Biochemist: The target is an LptE family protein from an unclassified Bacteroidota organism: MKKTFYTYFIYVLLIFSQGCGMYSFTGASIPPGAKTFSVDYFKNSAPIFNPSLSHEITEMLQDKLLSQTPLNLTETRGDLQFKGEIVGYASAPVSIVSRENPTAAQNRLTIKVKVEFINELDESASFSQMFTRYHDYPASQNLSAAEPSIVPIIIELITDDIFNKAVVNW

The starting design is a 69-residue minibinder: SKKEYDEMFEYMQELIAEYVLSEEELAEWDKYNKQFFAMMANGASEEEFEKFKEAFEEFAEEVIEANNQ

Predicted starting complex, target first:
Amino acid sequence: MKKTFYTYFIYVLLIFSQGCGMYSFTGASIPPGAKTFSVDYFKNSAPIFNPSLSHEITEMLQDKLLSQTPLNLTETRGDLQFKGEIVGYASAPVSIVSRENPTAAQNRLTIKVKVEFINELDESASFSQMFTRYHDYPASQNLSAAEPSIVPIIIELITDDIFNKAVVNW
Amino acid sequence: SKKEYDEMFEYMQELIAEYVLSEEELAEWDKYNKQFFAMMANGASEEEFEKFKEAFEEFAEEVIEANNQ
Repeated sequence: MKKTFYTYFIYVLLIFSQGCGMYSFTGASIPPGAKTFSVDYFKNSAPIFNPSLSHEITEMLQDKLLSQTPLNLTETRGDLQFKGEIVGYASAPVSIVSRENPTAAQNRLTIKVKVEFINELDESASFSQMFTRYHDYPASQNLSAAEPSIVPIIIELITDDIFNKAVVNW
Repeated sequence: SKKEYDEMFEYMQELIAEYVLSEEELAEWDKYNKQFFAMMANGASEEEFEKFKEAFEEFAEEVIEANNQ
């Protein structure tokens, strides 16, 4: 009886020692050597024009890197380089109404961004990839009325994915 | 491998780009997305990655099935 309790207690202590929660967050381990980053202005190649989008997504990615890493911003040729292009900006009706809540028709704004990421210190960590996120809004609302509330949400999600793909991959 | 992780991320992105997810399904997709980046950061065993892939594929099939009705 006492040996069983002691063995169980020791086993629980070993699990706590092994299962450190310090590993559960993103951006915690910036690979050594990277000191600077640069973000080219995200050009807009989407068929539907939103004049503030390029600035908002560029600034949000810069702010995320500045606030969540020790990296310093440079105008060009950082150790980590981001080159983005907005390639999709489209609103379409959501056809599935009965699946979760059938009471309101929705439209979906989808934003697609192509990102070229260059890690000058480790070329194998470089990538060129599409990032897509969306948010729904009431079908009764036109897009221009919905944009101020949903575009920031979508670009936050996109920049989170870009950040995690680029910084965590170290 | 990086190739396997890149392919998995592309598959996860393709699901939300091509299908309609409910609010609950999108929240679940986001949980997988966070787990994916956690595995990428900490390194996952081959078994751990395969279990993640199987779980996501099952989730993805449910989403696709719900879209096709």

How does it sit?

Structural biologist: Its first two helices and their connecting loop cover the target's strand from Gln129 to Tyr134 and the helix bearing Asp161 and Lys165. The binder's Phe9, Trp29 and Phe37 pack there, while Asp6, Glu25 and Asp30 form salt bridges with the target's Lys165, Arg99 and Arg133, respectively. Every structure, gain and loss here is computed, not measured.

Biochemist: The first trial puts tyrosine in place of Phe9, which packs on the target's Gln129, Phe131 and Lys165 from helix 1. Would I regret ordering it?

Structural biologist: No, predicted binding improves, and this becomes the parent, the design later swaps build on. Tyr9 still packs on Phe131 and Lys165, though not Gln129. Its hydroxyl may suit these partly polar surroundings, but no new contact explains the gain.

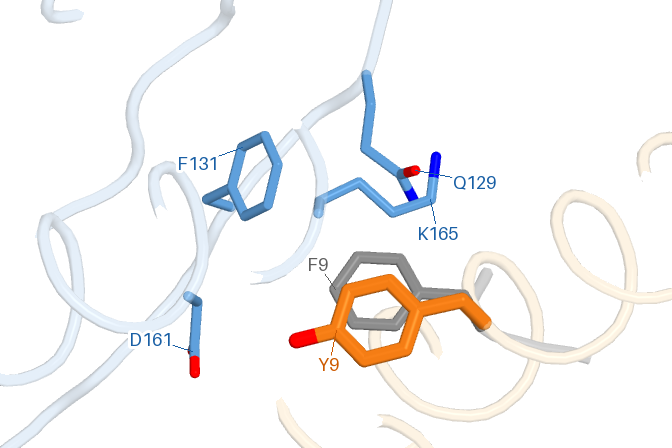
Tyrosine in place of Phe9 near target Gln129, Phe131, Asp161 and Lys165, with the old side chain gray, the new orange and target residues blue. Dashes in these pictures mark polar contacts in a single prediction; the text counts only contacts that most of the models share.

Biochemist: Next come serine in place of Glu10, which grazes target Gln129, aspartate in place of Glu23 and tyrosine in place of Lys31, two helix 2 residues without steady contacts. How do you rate them?

Structural biologist: Strongly positive for predicted affinity, so all three enter the parent. Ser10 hydrogen-bonds to Gln129, Tyr31 stays clear, and Asp23 sits near the like-charged target Asp136. The hydrogen bond is a plausible contributor, but no swap is isolated.

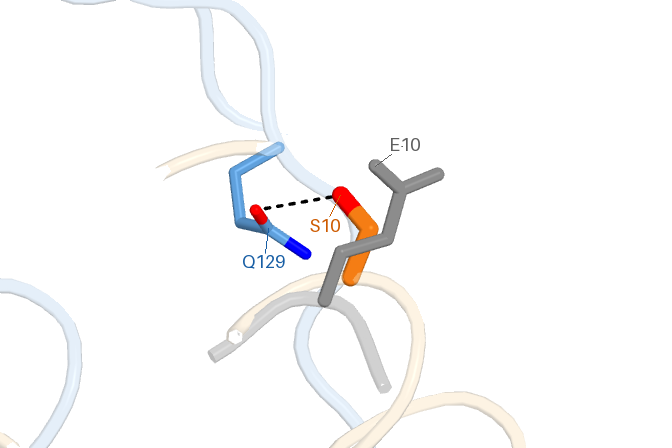
Serine in place of Glu10 beside target Gln129.

Biochemist: Gln13 packs on target Phe131 and hydrogen-bonds to Thr132's backbone, Ala17 rests on Thr132, and Met40 on Val168 and Trp170. Do methionine in place of Gln13, lysine in place of Ala17 and glutamine in place of Met40 strengthen or weaken the complex?

Structural biologist: They weaken the modelled complex greatly, leaving no reliable placement. Methionine cannot replace the amide's hydrogen bond, lysine may crowd the strand, and glutamine is less hydrophobic. Any could matter.

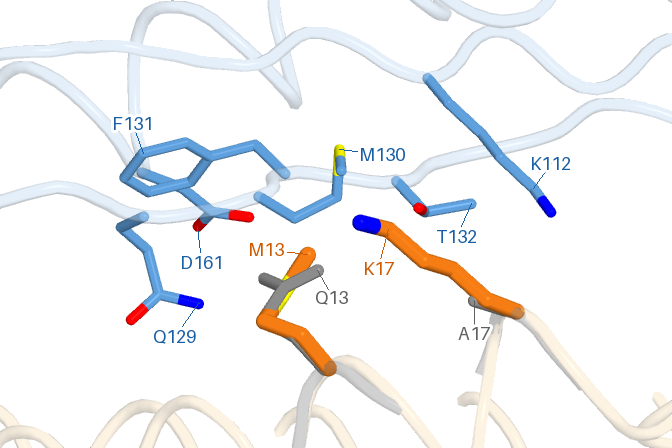
Methionine in place of Gln13 and lysine in place of Ala17 near target Phe131, Thr132 and Asp161.

Biochemist: Would aspartate in place of Ser10, the hydrogen-bond partner of target Gln129, gain or lose affinity?

Structural biologist: It is expected to lose a great deal. Asp10 keeps that bond, but Lys2 loses its bond to target Ser124's backbone, Tyr9 leaves Gln129, and Gln13 leaves Phe131. Perhaps the negative charge unsettles how helix 1 sits.

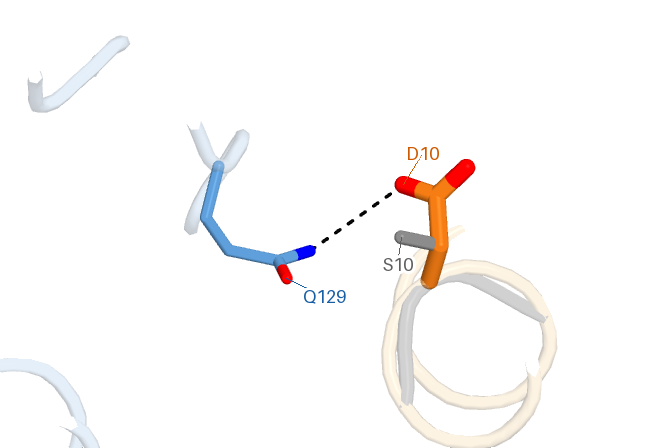
Aspartate in place of Ser10 beside target Gln129.

Biochemist: Should I prioritize tyrosine in place of Ser1, tryptophan in place of Tyr5 and leucine in place of Ile16? Ser1 brushes target Trp170, Tyr5 packs on it, and Ile16 packs on Tyr134.

Structural biologist: No, predicted binding falls sharply. Tyr1 finds no lasting partner, Trp5 only skims Trp170, and Leu16 still meets Tyr134. The larger rings add no packing, though these modest changes hardly explain the drop.

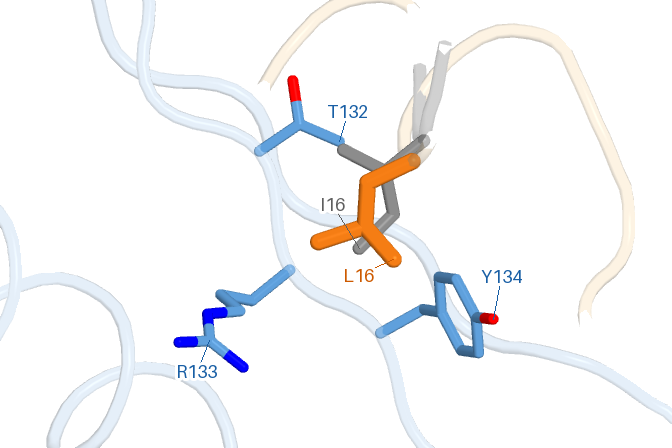
Leucine in place of Ile16 near target Thr132, Arg133 and Tyr134.

Biochemist: Asn67, in helix 3, just reaches target Ile96. Would I regret ordering leucine in place of Asn67?

Structural biologist: Probably; computed binding is much poorer, and the binder's position becomes uncertain. Leucine beside isoleucine sounds reasonable, and the faint original contact doesn't account for this result.

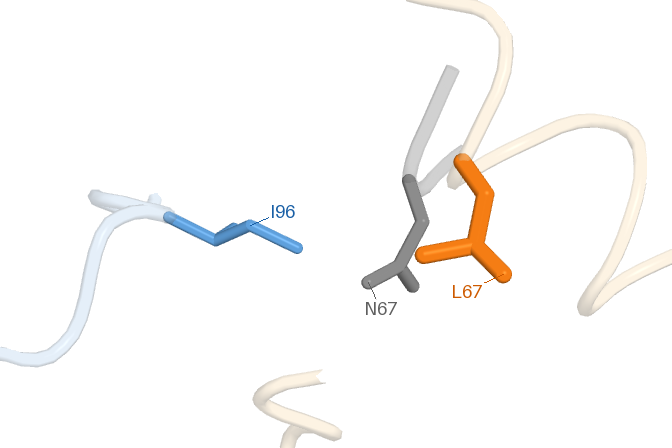
Leucine in place of Asn67 near target Ile96.

Biochemist: Rate leucine in place of Tyr9, leucine in place of Ile16 and phenylalanine in place of Ala17. In the parent, Tyr9 packs on target Gln129, Phe131 and Lys165, Ile16 on Tyr134, and Ala17 on Thr132.

Structural biologist: Strongly negative for predicted affinity, with no dependable docking. Removing one ring and adding another two turns along may spoil the fit against the strand, but the swaps can't be separated.

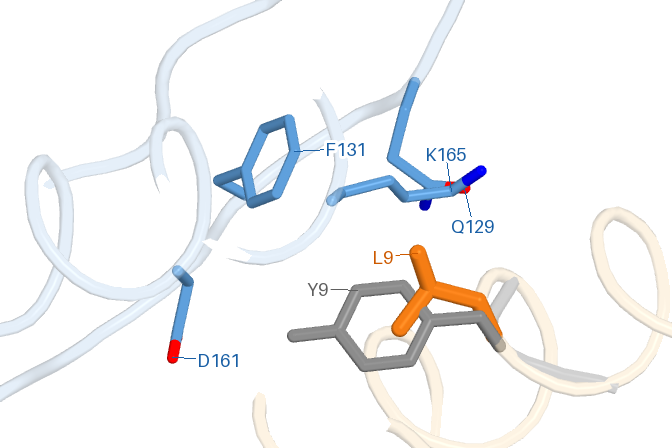
Leucine in place of Tyr9 near target Gln129, Phe131 and Lys165.

Biochemist: Lys2 hydrogen-bonds to the backbone of target Ser124 and Ser126 and packs on Ser124, Ala125 and Trp170. Asp6 pairs with Lys165, and Leu21's backbone bonds to Arg108 and Tyr134. What do leucine in place of Lys2, tryptophan in place of Asp6 and tryptophan in place of Leu21 do?

Structural biologist: They severely weaken the predicted complex, and no convincing arrangement emerges. Hydrophobic side chains cannot supply lysine's hydrogen bonds or aspartate's charge, and tryptophan may crowd the loop.

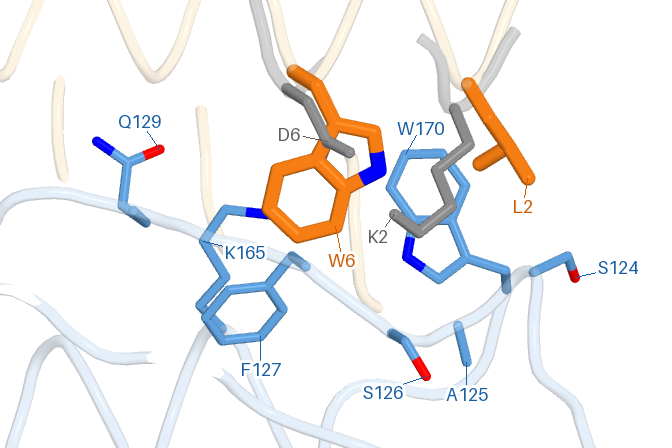
Tryptophan in place of Asp6 and leucine in place of Lys2 near target Ser124, Ser126 and Lys165.

Biochemist: Val20, in the binder's loop, packs on target Ile96. Does proline in place of Val20 gain or lose affinity?

Structural biologist: The prediction is a heavy loss, without a trustworthy placement. Proline removes a backbone NH and restricts the chain, which could distort the loop holding Leu21 against the target.

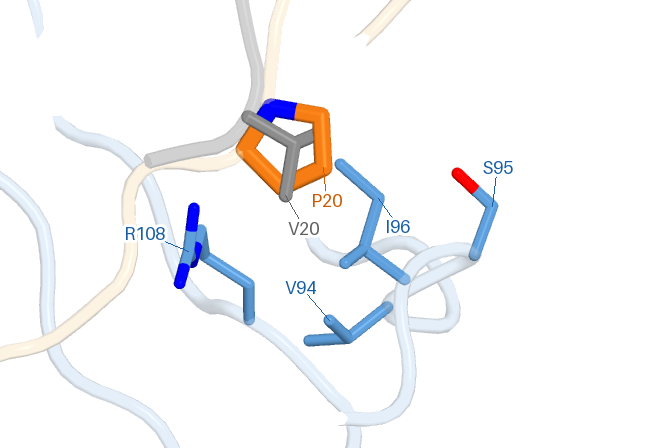
Proline in place of Val20 near target Val94, Ile96 and Arg108.

Biochemist: Should I prioritize leucine in place of Lys2, alanine in place of Ser10 and phenylalanine in place of Trp29? Lys2 holds the target's Ser124 region, Ser10 bonds to Gln129, and Trp29 lies on Arg133.

Structural biologist: No, expected binding drops steeply, and the docking is unresolved. Two side chains lose their hydrogen-bonding groups and a ring shrinks, so blame may be shared.

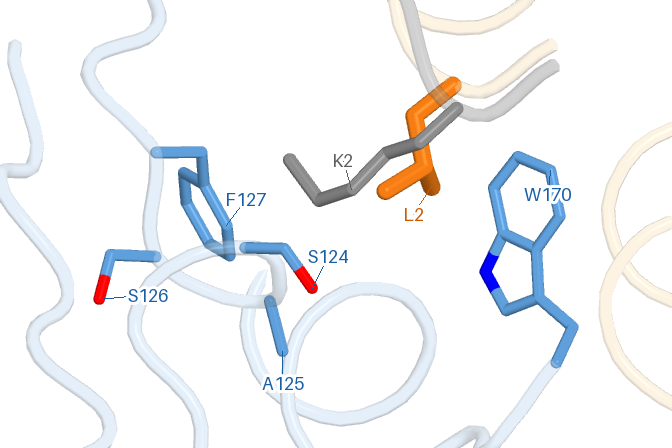
Leucine in place of Lys2 near target Ser124, Ala125, Ser126 and Trp170.

Biochemist: Would I regret ordering histidine in place of Tyr5, which packs on target Trp170, with glutamate in place of Gln35, which has no steady contact?

Structural biologist: No, predicted binding improves greatly, and this is the new parent. Neither new residue touches the target consistently. Lys2 also leaves Trp170, while Phe37 gains packing on Val168. The binder may seat better, but the contacts credit neither swap.

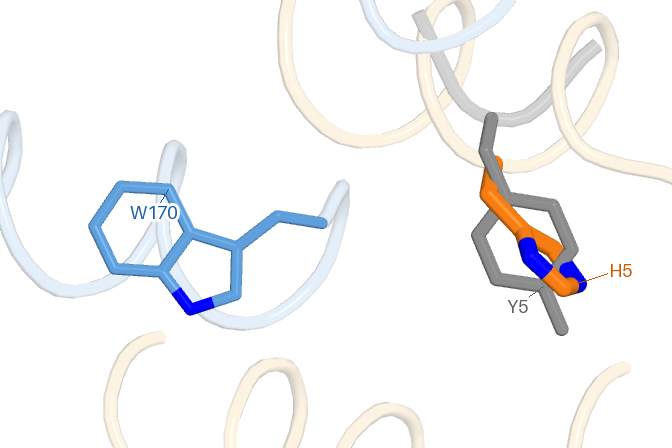
Histidine in place of Tyr5 near target Trp170.

Biochemist: Rate methionine in place of Gln13 with aspartate in place of Glu25. Gln13 meets target Phe131 and Thr132's backbone, and Glu25 pairs with Arg99.

Structural biologist: Negative for predicted affinity, so the parent stays. Met13 packs on Phe131 and Asp161 without the backbone bond, and the shorter Asp25 loses Arg99. His5, Phe36 and Met40 gain packing on target Trp170, which apparently doesn't compensate.

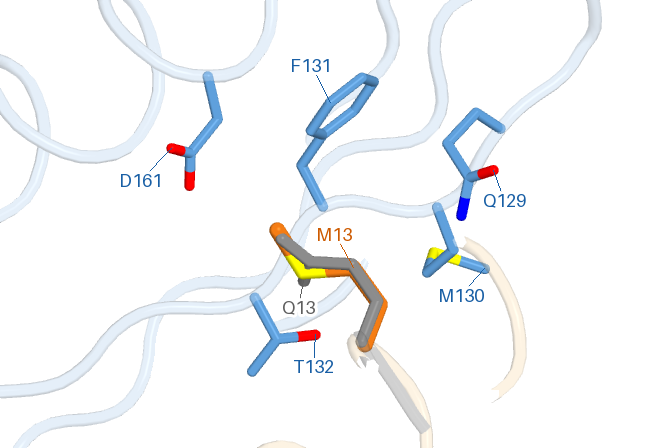
Methionine in place of Gln13 near target Phe131, Thr132 and Asp161.

Biochemist: Do aspartate in place of Glu25 and tyrosine in place of Trp29 strengthen or weaken the complex? The originals engage target Arg99 and Arg133, respectively.

Structural biologist: They weaken it greatly in the model, and the binder shifts. Asp25 again has no partner, and Tyr29 only grazes Arg133. Helix 2 probably loosens on both arginines.

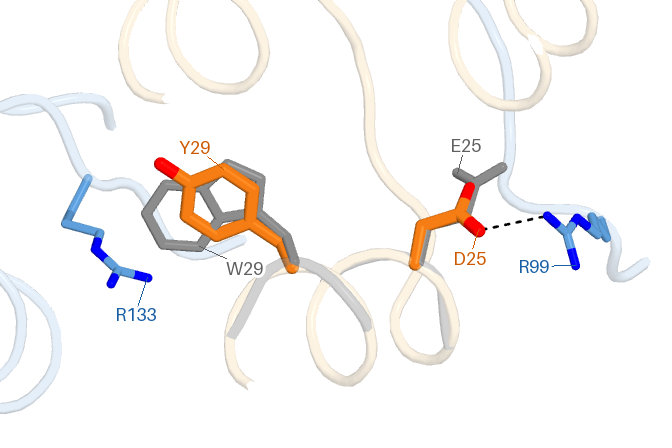
Tyrosine in place of Trp29 and aspartate in place of Glu25 near target Arg99 and Arg133.

Biochemist: Would leucine in place of Ile16 with proline in place of Val20 gain or lose affinity? The originals pack on target Tyr134 and Ile96, respectively.

Structural biologist: A large loss is predicted, with the binder displaced. Leu16 keeps Tyr134, but Pro20 merely brushes Ser95, Ile96 and Arg108. Proline is the likelier cause, having hurt alone in the earlier parent.

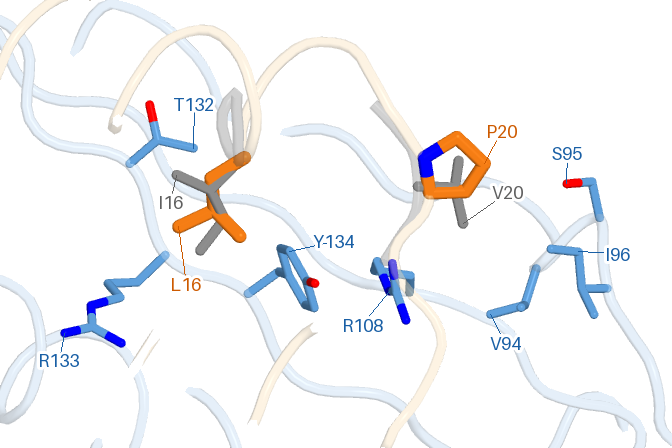
Leucine in place of Ile16 and proline in place of Val20 near target Ile96, Arg108 and Tyr134.

Biochemist: Should I prioritize glutamate in place of Trp29, the ring lying on target Arg133?

Structural biologist: No, computed binding falls a long way, and no credible placement remains. Glutamate could in principle pair with arginine, but this site seems to need tryptophan's broad face, consistent with both trials involving smaller rings.

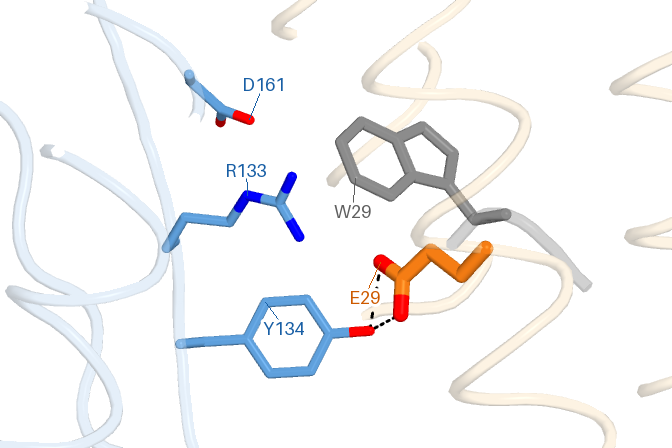
Glutamate in place of Trp29 near target Arg133, Tyr134 and Asp161.

Biochemist: Would I regret ordering glutamine in place of Lys2 and tyrosine in place of Glu25? Lys2 bonds to the backbone of target Ser124 and Ser126, and Glu25 pairs with Arg99.

Structural biologist: Probably; predicted binding is much weaker and the binder moves. Gln2 only skims Ser124 and Lys165, and Tyr25 holds nothing. His5, Phe36 and Met39 pick up target Trp170 while Phe37 loses Val168. Losing polar anchors on both helices plausibly allows the shift.

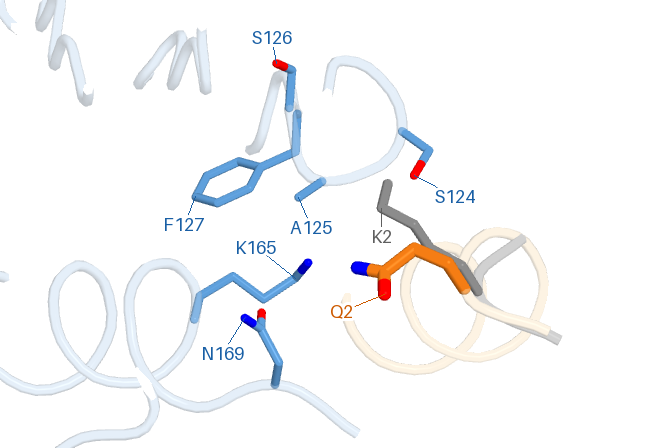
Glutamine in place of Lys2 near target Ser124, Ser126 and Lys165.

Biochemist: Rate alanine in place of Val20, which packs on target Ile96.

Structural biologist: Strongly negative for predicted affinity. The binder shifts, Ala20 loses Ile96 and just reaches Arg108, and Met40 gains Trp170. With proline also disfavored, valine's branched shape seems important for seating the loop.

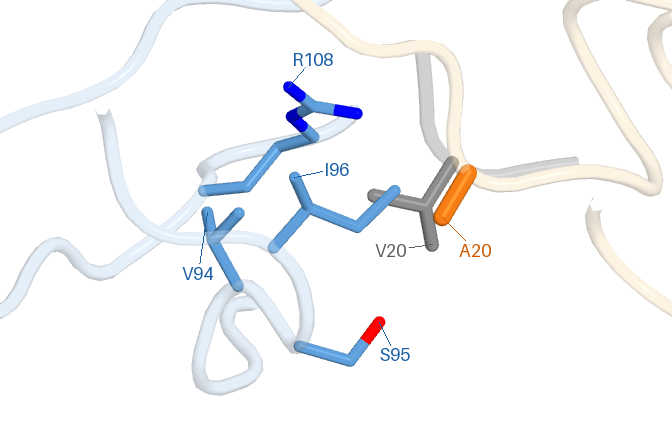
Alanine in place of Val20 near target Val94, Ile96 and Arg108.

Biochemist: Which design comes out best?

Structural biologist: The parent carrying His5, Tyr9, Ser10, Asp23, Tyr31 and Glu35, with a confidently modelled interface and predicted binding far above the start: SKKEHDEMYSYMQELIAEYVLSDEELAEWDYYNKEFFAMMANGASEEEFEKFKEAFEEFAEEVIEANNQ

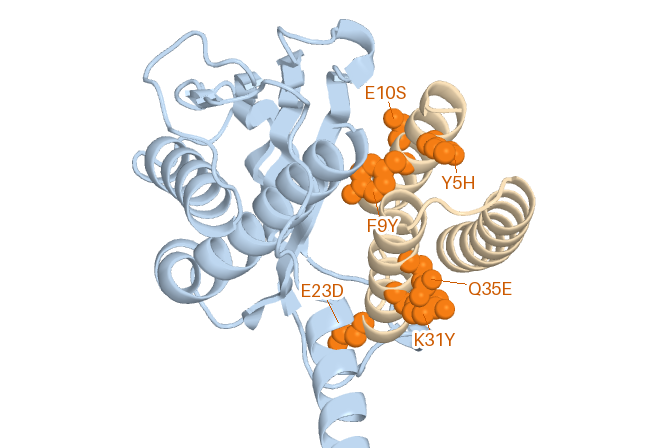
The final complex, with the target pale blue, the binder pale orange and side chains differing from the start as orange spheres.

Biochemist: What does this target want from a binder?

Structural biologist: Single swaps give the clearest evidence. The predictions favor tyrosine at binder position 9 against target Phe131 and Lys165, neutral serine at 10 by Gln129, valine at 20 on Ile96, and tryptophan at 29 on Arg133.

Combined swaps suggest keeping lysine at 2 for the backbone around Ser124, aspartate at 6 for Lys165, glutamine at 13 for Thr132's backbone, and glutamate's reach at 25 for Arg99. Ile16 and little Ala17 fit along the strand, while the unvaried Asp30, Asn33 and Phe37 meet Arg133, Asp161 and Val168. His5 and Glu35 are favored as a pair.

The predictions argue against aspartate at 10, proline or alanine at 20, glutamate at 29, leucine at 67, and trading polar anchors for hydrophobic bulk. Extra packing on target Trp170 appears only in variants predicted to bind less well, so it looks like a poor thing to chase.